Scientist: The target is DNA protection during starvation protein 2, from Alphaproteobacteria.

Target sequence: MSTSQVLNIETPKVDPIKTGVSAEVREQLAKHLSVILAETYMLTVKSHLYHWNVVGPLFKSIHDLTEEHYENLFAATDDLAERIRALGHRAPVNVDEGKLNLTVSLPAGGMPNAFEMIEDLVRSHEMIAAEMRDMAAYAGDNSDPVTEDLLTQRITFHDKAAWMLRAVITE

Starting binder: SKSDEKNFKRLMEQMIVLAEMLGPDFLDSPSFQAALESMEEYAKSLDPEAYEAFQEFKEELEKIKNQ

Here is the predicted structure of the unmutated complex.
Amino acid sequence: MSTSQVLNIETPKVDPIKTGVSAEVREQLAKHLSVILAETYMLTVKSHLYHWNVVGPLFKSIHDLTEEHYENLFAATDDLAERIRALGHRAPVNVDEGKLNLTVSLPAGGMPNAFEMIEDLVRSHEMIAAEMRDMAAYAGDNSDPVTEDLLTQRITFHDKAAWMLRAVITE
Amino acid sequence: SKSDEKNFKRLMEQMIVLAEMLGPDFLDSPSFQAALESMEEYAKSLDPEAYEAFQEFKEELEKIKNQ
Repeated sequence: MSTSQVLNIETPKVDPIKTGVSAEVREQLAKHLSVILAETYMLTVKSHLYHWNVVGPLFKSIHDLTEEHYENLFAATDDLAERIRALGHRAPVNVDEGKLNLTVSLPAGGMPNAFEMIEDLVRSHEMIAAEMRDMAAYAGDNSDPVTEDLLTQRITFHDKAAWMLRAVITE
Repeated sequence: SKSDEKNFKRLMEQMIVLAEMLGPDFLDSPSFQAALESMEEYAKSLDPEAYEAFQEFKEELEKIKNQ
């Protein structure tokens, strides 16, 4: 038997994760969390850009809220990535292969005015929270209360962010 | 200020992660390009070191695009 045959014998991979969550469920969770992670990064960047570019009578409110928000969002990227790692997957999982349908986008063309910034941010927070609700329910239904709890905490932040931002332009 | 430079560096790092996650079609999108233009104008306003860092960041984006 040649040395190359011996060296090419691969040991079967053993799933070291013994949490009661199947490998198939962990893979689905990791895929969906990676989408949420990308959207969280996108919203972090967008909040940062608006923080720099806002002008007018709403300046102080938007400038301060977007700063609080991008700091929270950025910290959350670490929490999301670590959860993906704990489920046994690389973070981030490559999401470009499936033509990612992100619900959060960067502004195209010129910078929106302050009112449009608020509307865009509110929509972004509400859309990502809706996705998080769906995934939290999936996690809970599949014996992963840790992911459910993480996403529930994120939903709390997004709902409050949307409320605070909407209040800036509410009569 | 040093806080503004730190935050700008963090934004560039976040953009790199996002580019790696979403790939070359995202990097060519009008919205990503508009964000890069806004970032370039901001880097010019900070100082020459920030502008040089932004140029290095653009080179890193080109490497990602060509993977």

Colleague: All structures and binding changes here are computed predictions, not laboratory measurements.

Scientist: What does Q14K+L18S do? Binder Q14 lies against target Y41 and F74, and binder L18 against target Y41 and M42.

Colleague: The modelled interaction gets much weaker. The binder shifts, with K14 trading target Y41 for a salt bridge to D78 and S18 losing target M42. The new charge pair probably cannot replace the lost hydrophobic packing.

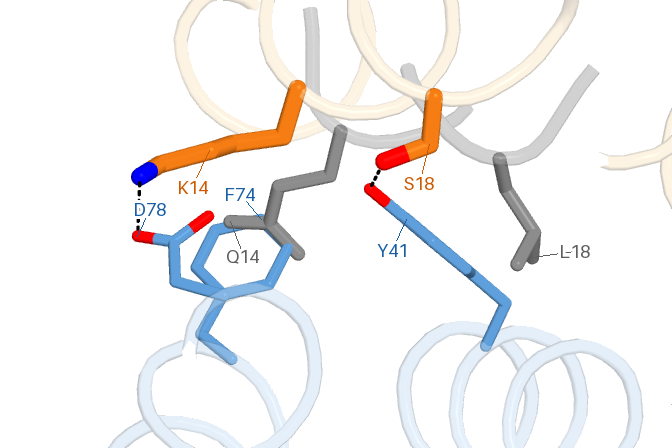
Q14K+L18S near target Y41, F74 and D78, with the old binder overlaid on the new pose, old side chains gray, new ones orange and target residues blue. Only one of the repeated predictions is pictured each time, with dashes for its possible hydrogen bonds; the text goes by what most predictions agree on, which may be fewer bonds.

Scientist: And P24L? This proline in the binder's second helix has no lasting target contact.

Colleague: It ranks far lower. Leucine makes no lasting contact either, so the contacts don't explain it. Proline may help shape the start of that helix.

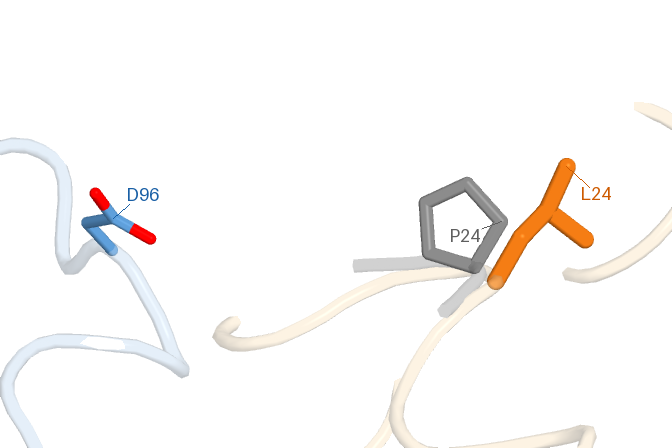
P24L with target D96.

Scientist: What about M15Q+A35V? Binder M15 meets target V45, while binder A35 grazes target L49 and L106.

Colleague: The pair is expected to hurt. Q15 still meets V45, and V35 reaches target V45 and V104. A polar amide may suit this greasy patch poorly, or valine may crowd it.

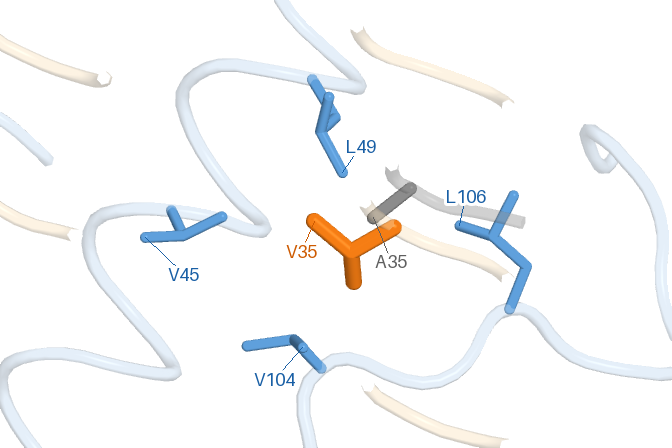
A35V among target V45, L49, V104 and L106.

Scientist: Binder M39 only brushes target L49 and W52. How does M39A fare?

Colleague: It is predicted to diminish binding. Alanine falls out of contact, suggesting that methionine's light touch, or its support of the binder's fold, matters.

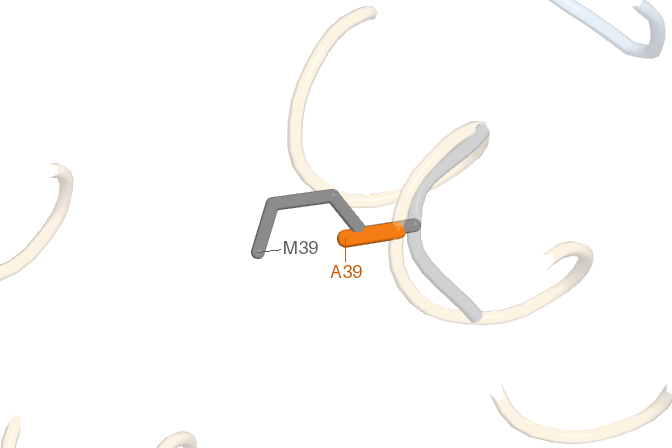
M39A, with the old binder overlaid on the new pose and no target residue close enough to draw.

Scientist: And A35M+Y42G? That changes the alanine near target L49 and L106, and the binder tyrosine resting on target W52.

Colleague: It ranks far lower, and the binder cannot be placed reliably. Glycine removes an aromatic ring and may loosen the helix, while methionine may be too large. Either could be responsible.

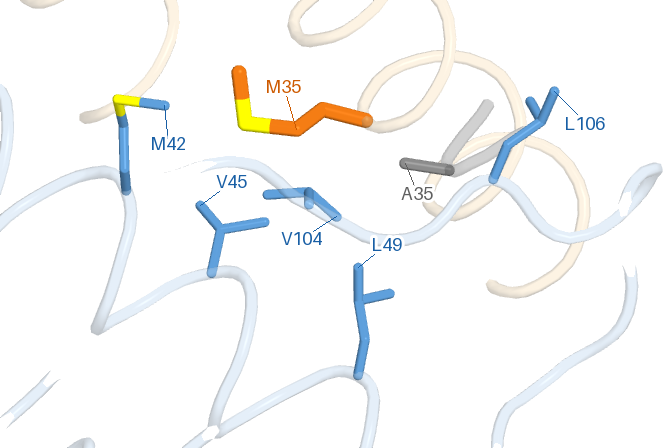
A35M with target M42, V45, L49, V104 and L106.

Scientist: What happens with M21V+S31W? Binder M21 touches target L37, A38 and P92, and binder S31 touches target L106 and A108.

Colleague: Predicted binding falls sharply. V21 keeps only P92, W31 lies against target M42 and V45 instead, and binder L22 loses target L100. Shortening one side chain while enlarging another probably upsets the fit.

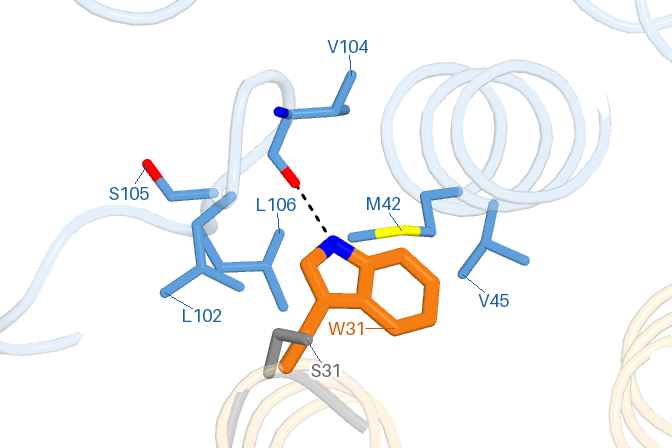
S31W near target M42, V45 and L106, with the old binder overlaid on the new pose.

Scientist: How about N7D+K63R? Binder N7 skims target H48, Y70 and E71, and binder K63 has no regular target partner.

Colleague: This design ranks higher and becomes the parent. D7 hydrogen-bonds to Y70, which may outweigh repulsion from target E67 and E71. R63 stays out of contact, though its contribution can't be separated.

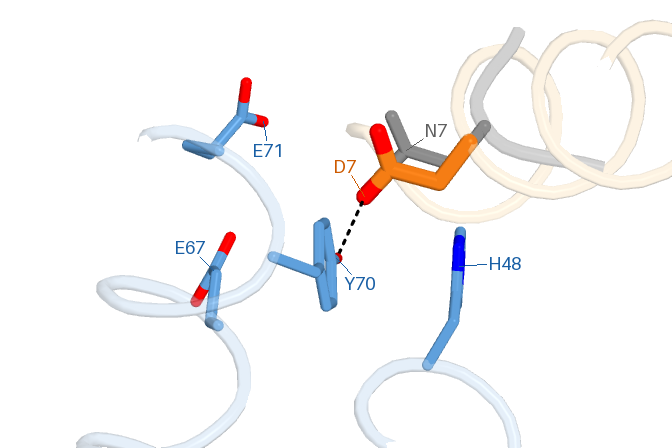
N7D beside target H48, E67, Y70 and E71.

Scientist: And F8I+F32K? Binder F8 leans on target W52, and binder F32 just reaches target L106.

Colleague: The modelled interaction gets far weaker. I8 still meets W52 and K32 lies against L106, so no partner disappears. The rings may have supplied better packing, at the interface or within the binder.

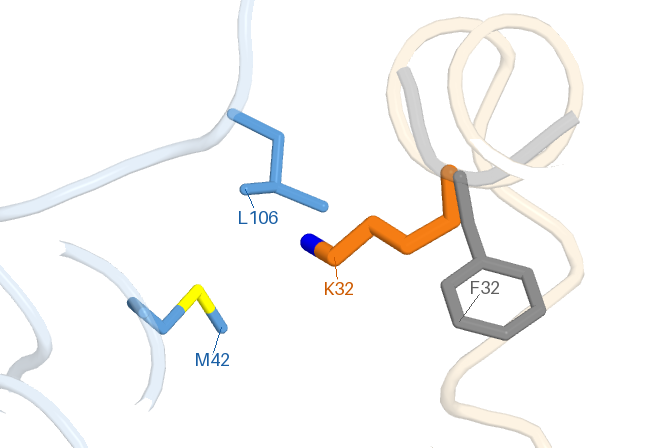
F32K near target M42 and L106.

Scientist: What does L11V do? Binder L11 sits among target V45, H48 and W52.

Colleague: It is predicted to boost binding, and joins the parent. V11 retains H48 and W52, while binder Q14 picks up V45. The shorter side chain may let the first helix settle more comfortably.

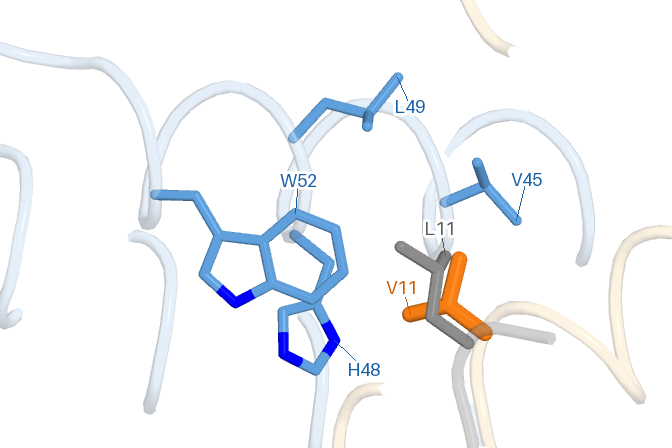
L11V with target V45, H48, L49 and W52.

Scientist: What about F8R+R10F? Binder F8 meets target W52, while binder R10 touches target F74 and forms a salt bridge with E71.

Colleague: It ranks far below the parent. R8 stays on W52 and F10 meets target H48 and F74, but the salt bridge is gone. Charge and ring probably suit their original places better.

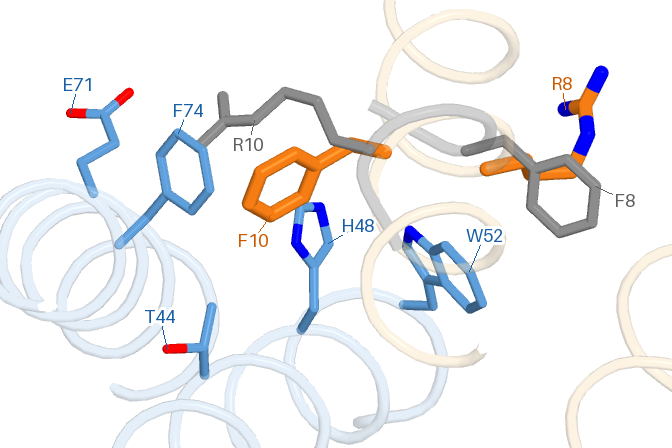
F8R+R10F near target H48, W52, E71 and F74.

Scientist: And D7E+V11Y? Binder D7 lies on target H48 near E71, and binder V11 on target H48 and W52.

Colleague: That is expected to hurt badly, and no dependable binding arrangement emerges. Tyrosine may be too bulky, and glutamate may carry its charge closer to the target's acids.

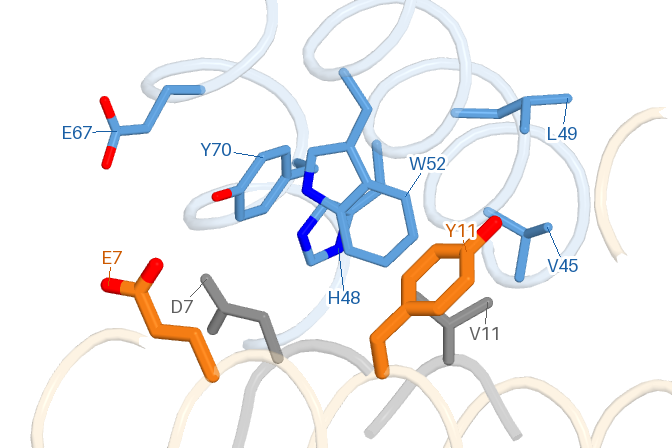
D7E+V11Y with target V45, H48, L49, W52, E67 and Y70.

Scientist: How does V17E+S38V fare? Binder V17 touches target Y41, and binder S38 hydrogen-bonds to target N53.

Colleague: The modelled interaction gets weaker. E17 remains on Y41, while V38 exchanges the hydrogen bond for contact with target L49 and M111. The cost could be a charge beside the ring, or the missing bond.

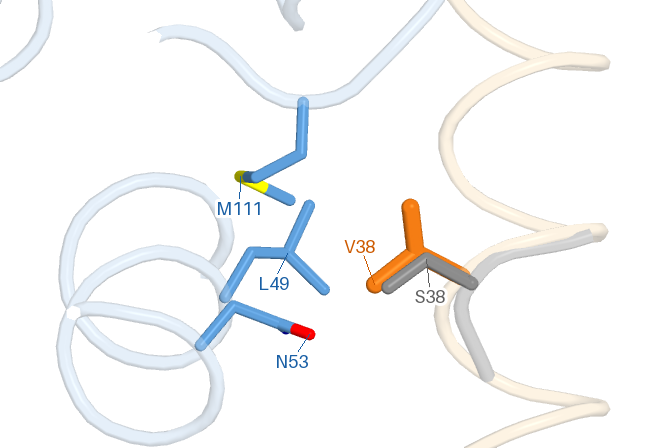
S38V near target L49, N53 and M111.

Scientist: What of S31A+S38V? These serines meet target L106 and A108, and target N53, respectively.

Colleague: It ranks about level, so the parent stays. A31 keeps L106, and V38 touches target M111. Losing the N53 bond seems tolerable here, which points toward V17E as the previous design's problem.

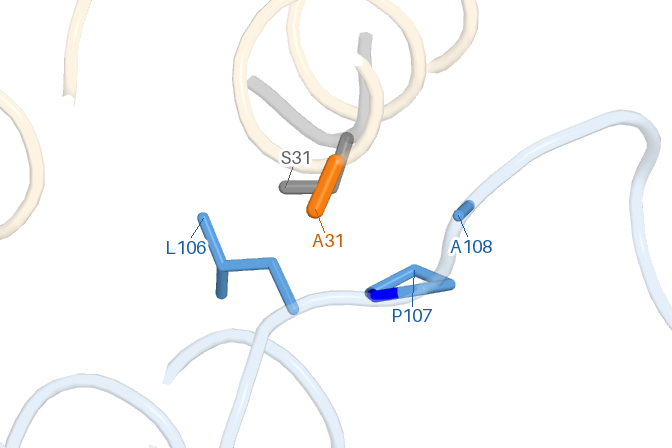
S31A beside target L106, P107 and A108.

Scientist: And V11M+L22R? Binder V11 contacts target H48 and W52, and binder L22 now contacts target V95 and L102.

Colleague: It is predicted to diminish binding greatly. M11 adds target V45 and L49, but R22 keeps only L102, and binder Q14 and L18 lose target V45 and Y41, respectively. Methionine may displace its neighbors, and arginine probably suits the nonpolar loop poorly.

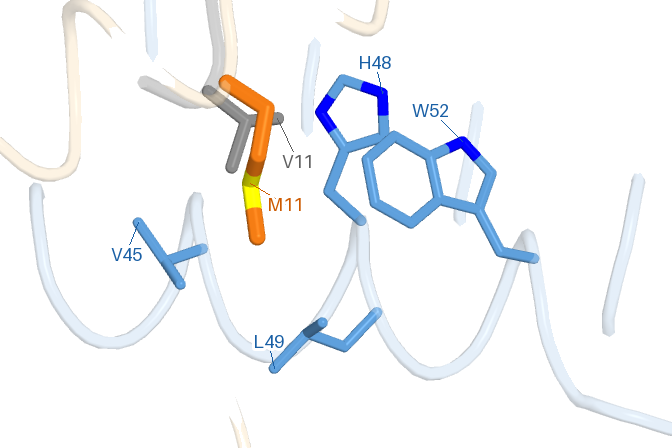
V11M among target V45, H48, L49 and W52.

Scientist: What about V11L+F26H, changing that same valine and the binder phenylalanine on target M42?

Colleague: It ranks much lower. L11 adds target V45 and L49, while H26 leaves M42 and only grazes target L102. Leucine already ranks below valine, but this larger drop suggests that losing phenylalanine also hurts.

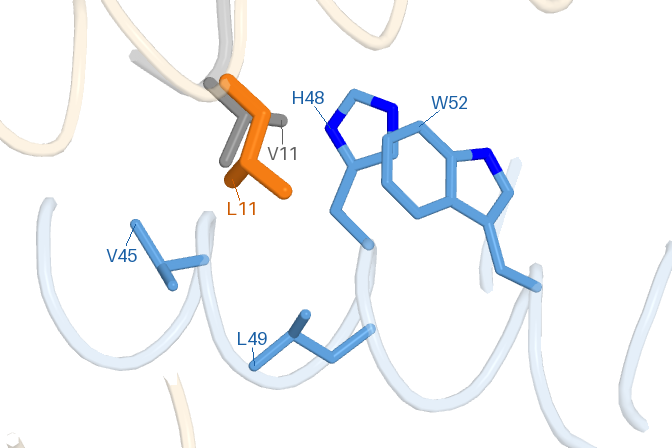
V11L with target V45, H48, L49 and W52.

Scientist: And D7L+V11I? Both old residues touch target H48, with D7 near target E71 and V11 on target W52.

Colleague: The modelled interaction weakens greatly. L7 rests on target H48 and Y70, and I11 gains target V45 as binder Q14 loses it. Extra bulk at 11 may interfere again, or leucine's inability to hydrogen-bond through its side chain may matter.

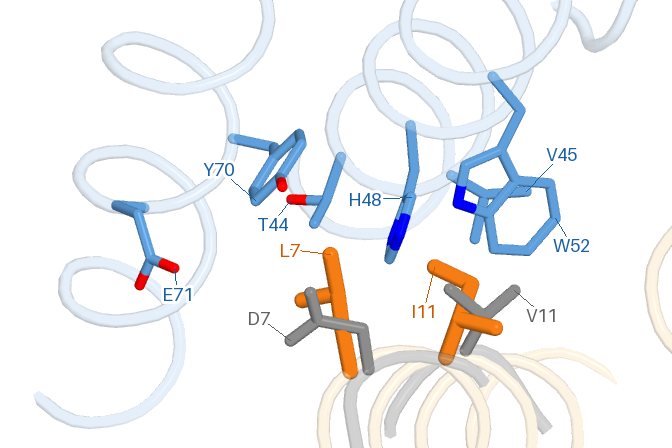
D7L+V11I near target V45, H48, W52, Y70 and E71.

Scientist: What does D7S+R10P do? It replaces the aspartate on target H48 and the arginine on target E71 and F74.

Colleague: It is expected to hurt. S7 hydrogen-bonds to target W52, but P10 holds neither of arginine's partners. Besides removing the salt bridge, proline probably distorts the helix.

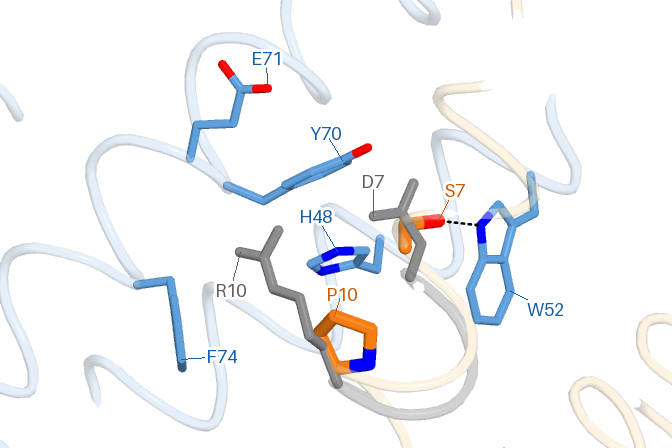
D7S+R10P with target H48, W52, Y70, E71 and F74.

Scientist: How about Q14I+A34N? Binder Q14 touches target Y41, V45 and F74, while binder A34 skims the target loop at P107, A108 and G109.

Colleague: The modelled interaction gets stronger, and both mutations enter the parent. I14 keeps glutamine's partners and adds target T44. N34 hydrogen-bonds to the P107 backbone and lies against target A108 and G110. Isoleucine plausibly suits the largely nonpolar patch and asparagine the exposed backbone, but neither is tested alone.

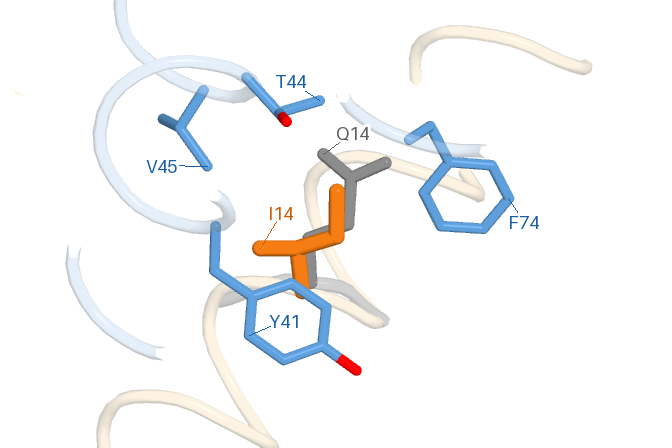
Q14I among target Y41, T44, V45 and F74.

Scientist: And E20Q+M21W? Binder E20 brushes target N94, and binder M21 covers target L37, A38, Y41 and P92.

Colleague: Predicted binding is about unchanged, and the parent stays. Q20 grazes target E97, while W21 adds target S34 and L100. There seems to be room for tryptophan, without a clear gain from the pair.

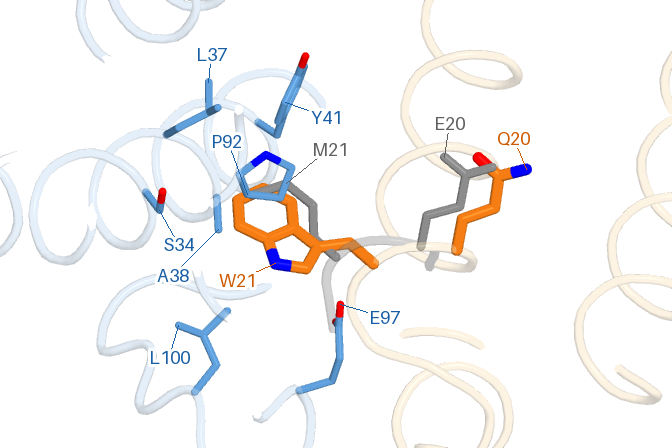
E20Q+M21W near target S34, L37, A38, Y41, P92, E97 and L100.

Scientist: Which design is best overall?

Colleague: The one carrying N7D+L11V+Q14I+A34N+K63R. It ranks far above the start, with a confidently predicted interface.

Final binder: SKSDEKDFKRVMEIMIVLAEMLGPDFLDSPSFQNALESMEEYAKSLDPEAYEAFQEFKEELERIKNQ

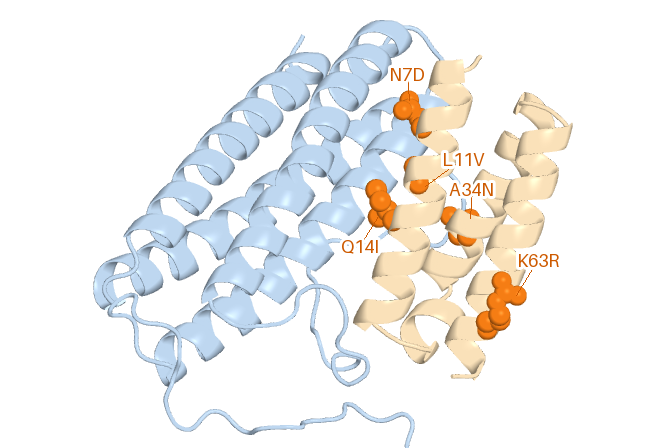
The final complex, with the target pale blue, the binder pale orange and the mutated side chains as orange spheres.

Scientist: So what does this target want from a binder?

Colleague: The predictions favor a hydrophobic face on the binder's first helix, with F8 and a compact V11 against target W52, and I14, M15, V17, L18 and M21 across the target surface around Y41, M42 and V45. Binder L22 and F26 extend that nonpolar face, and binder Y42 adds a ring against target W52. Around it, they favor polar partners: binder D7 with target Y70, binder R10 with target E71, and binder N34 with the target's P107 backbone. Binder S38's hydrogen bond looks replaceable.

They disfavor P24L and M39A, despite how little those residues touch the target. Designs also rank lower with more bulk at binder position 11, polar or charged replacements at 15, 17, 18, 22 or 26, or the loss of R10 or the rings at 8 and 42. Most of that evidence comes from paired mutations, so each position's share remains uncertain.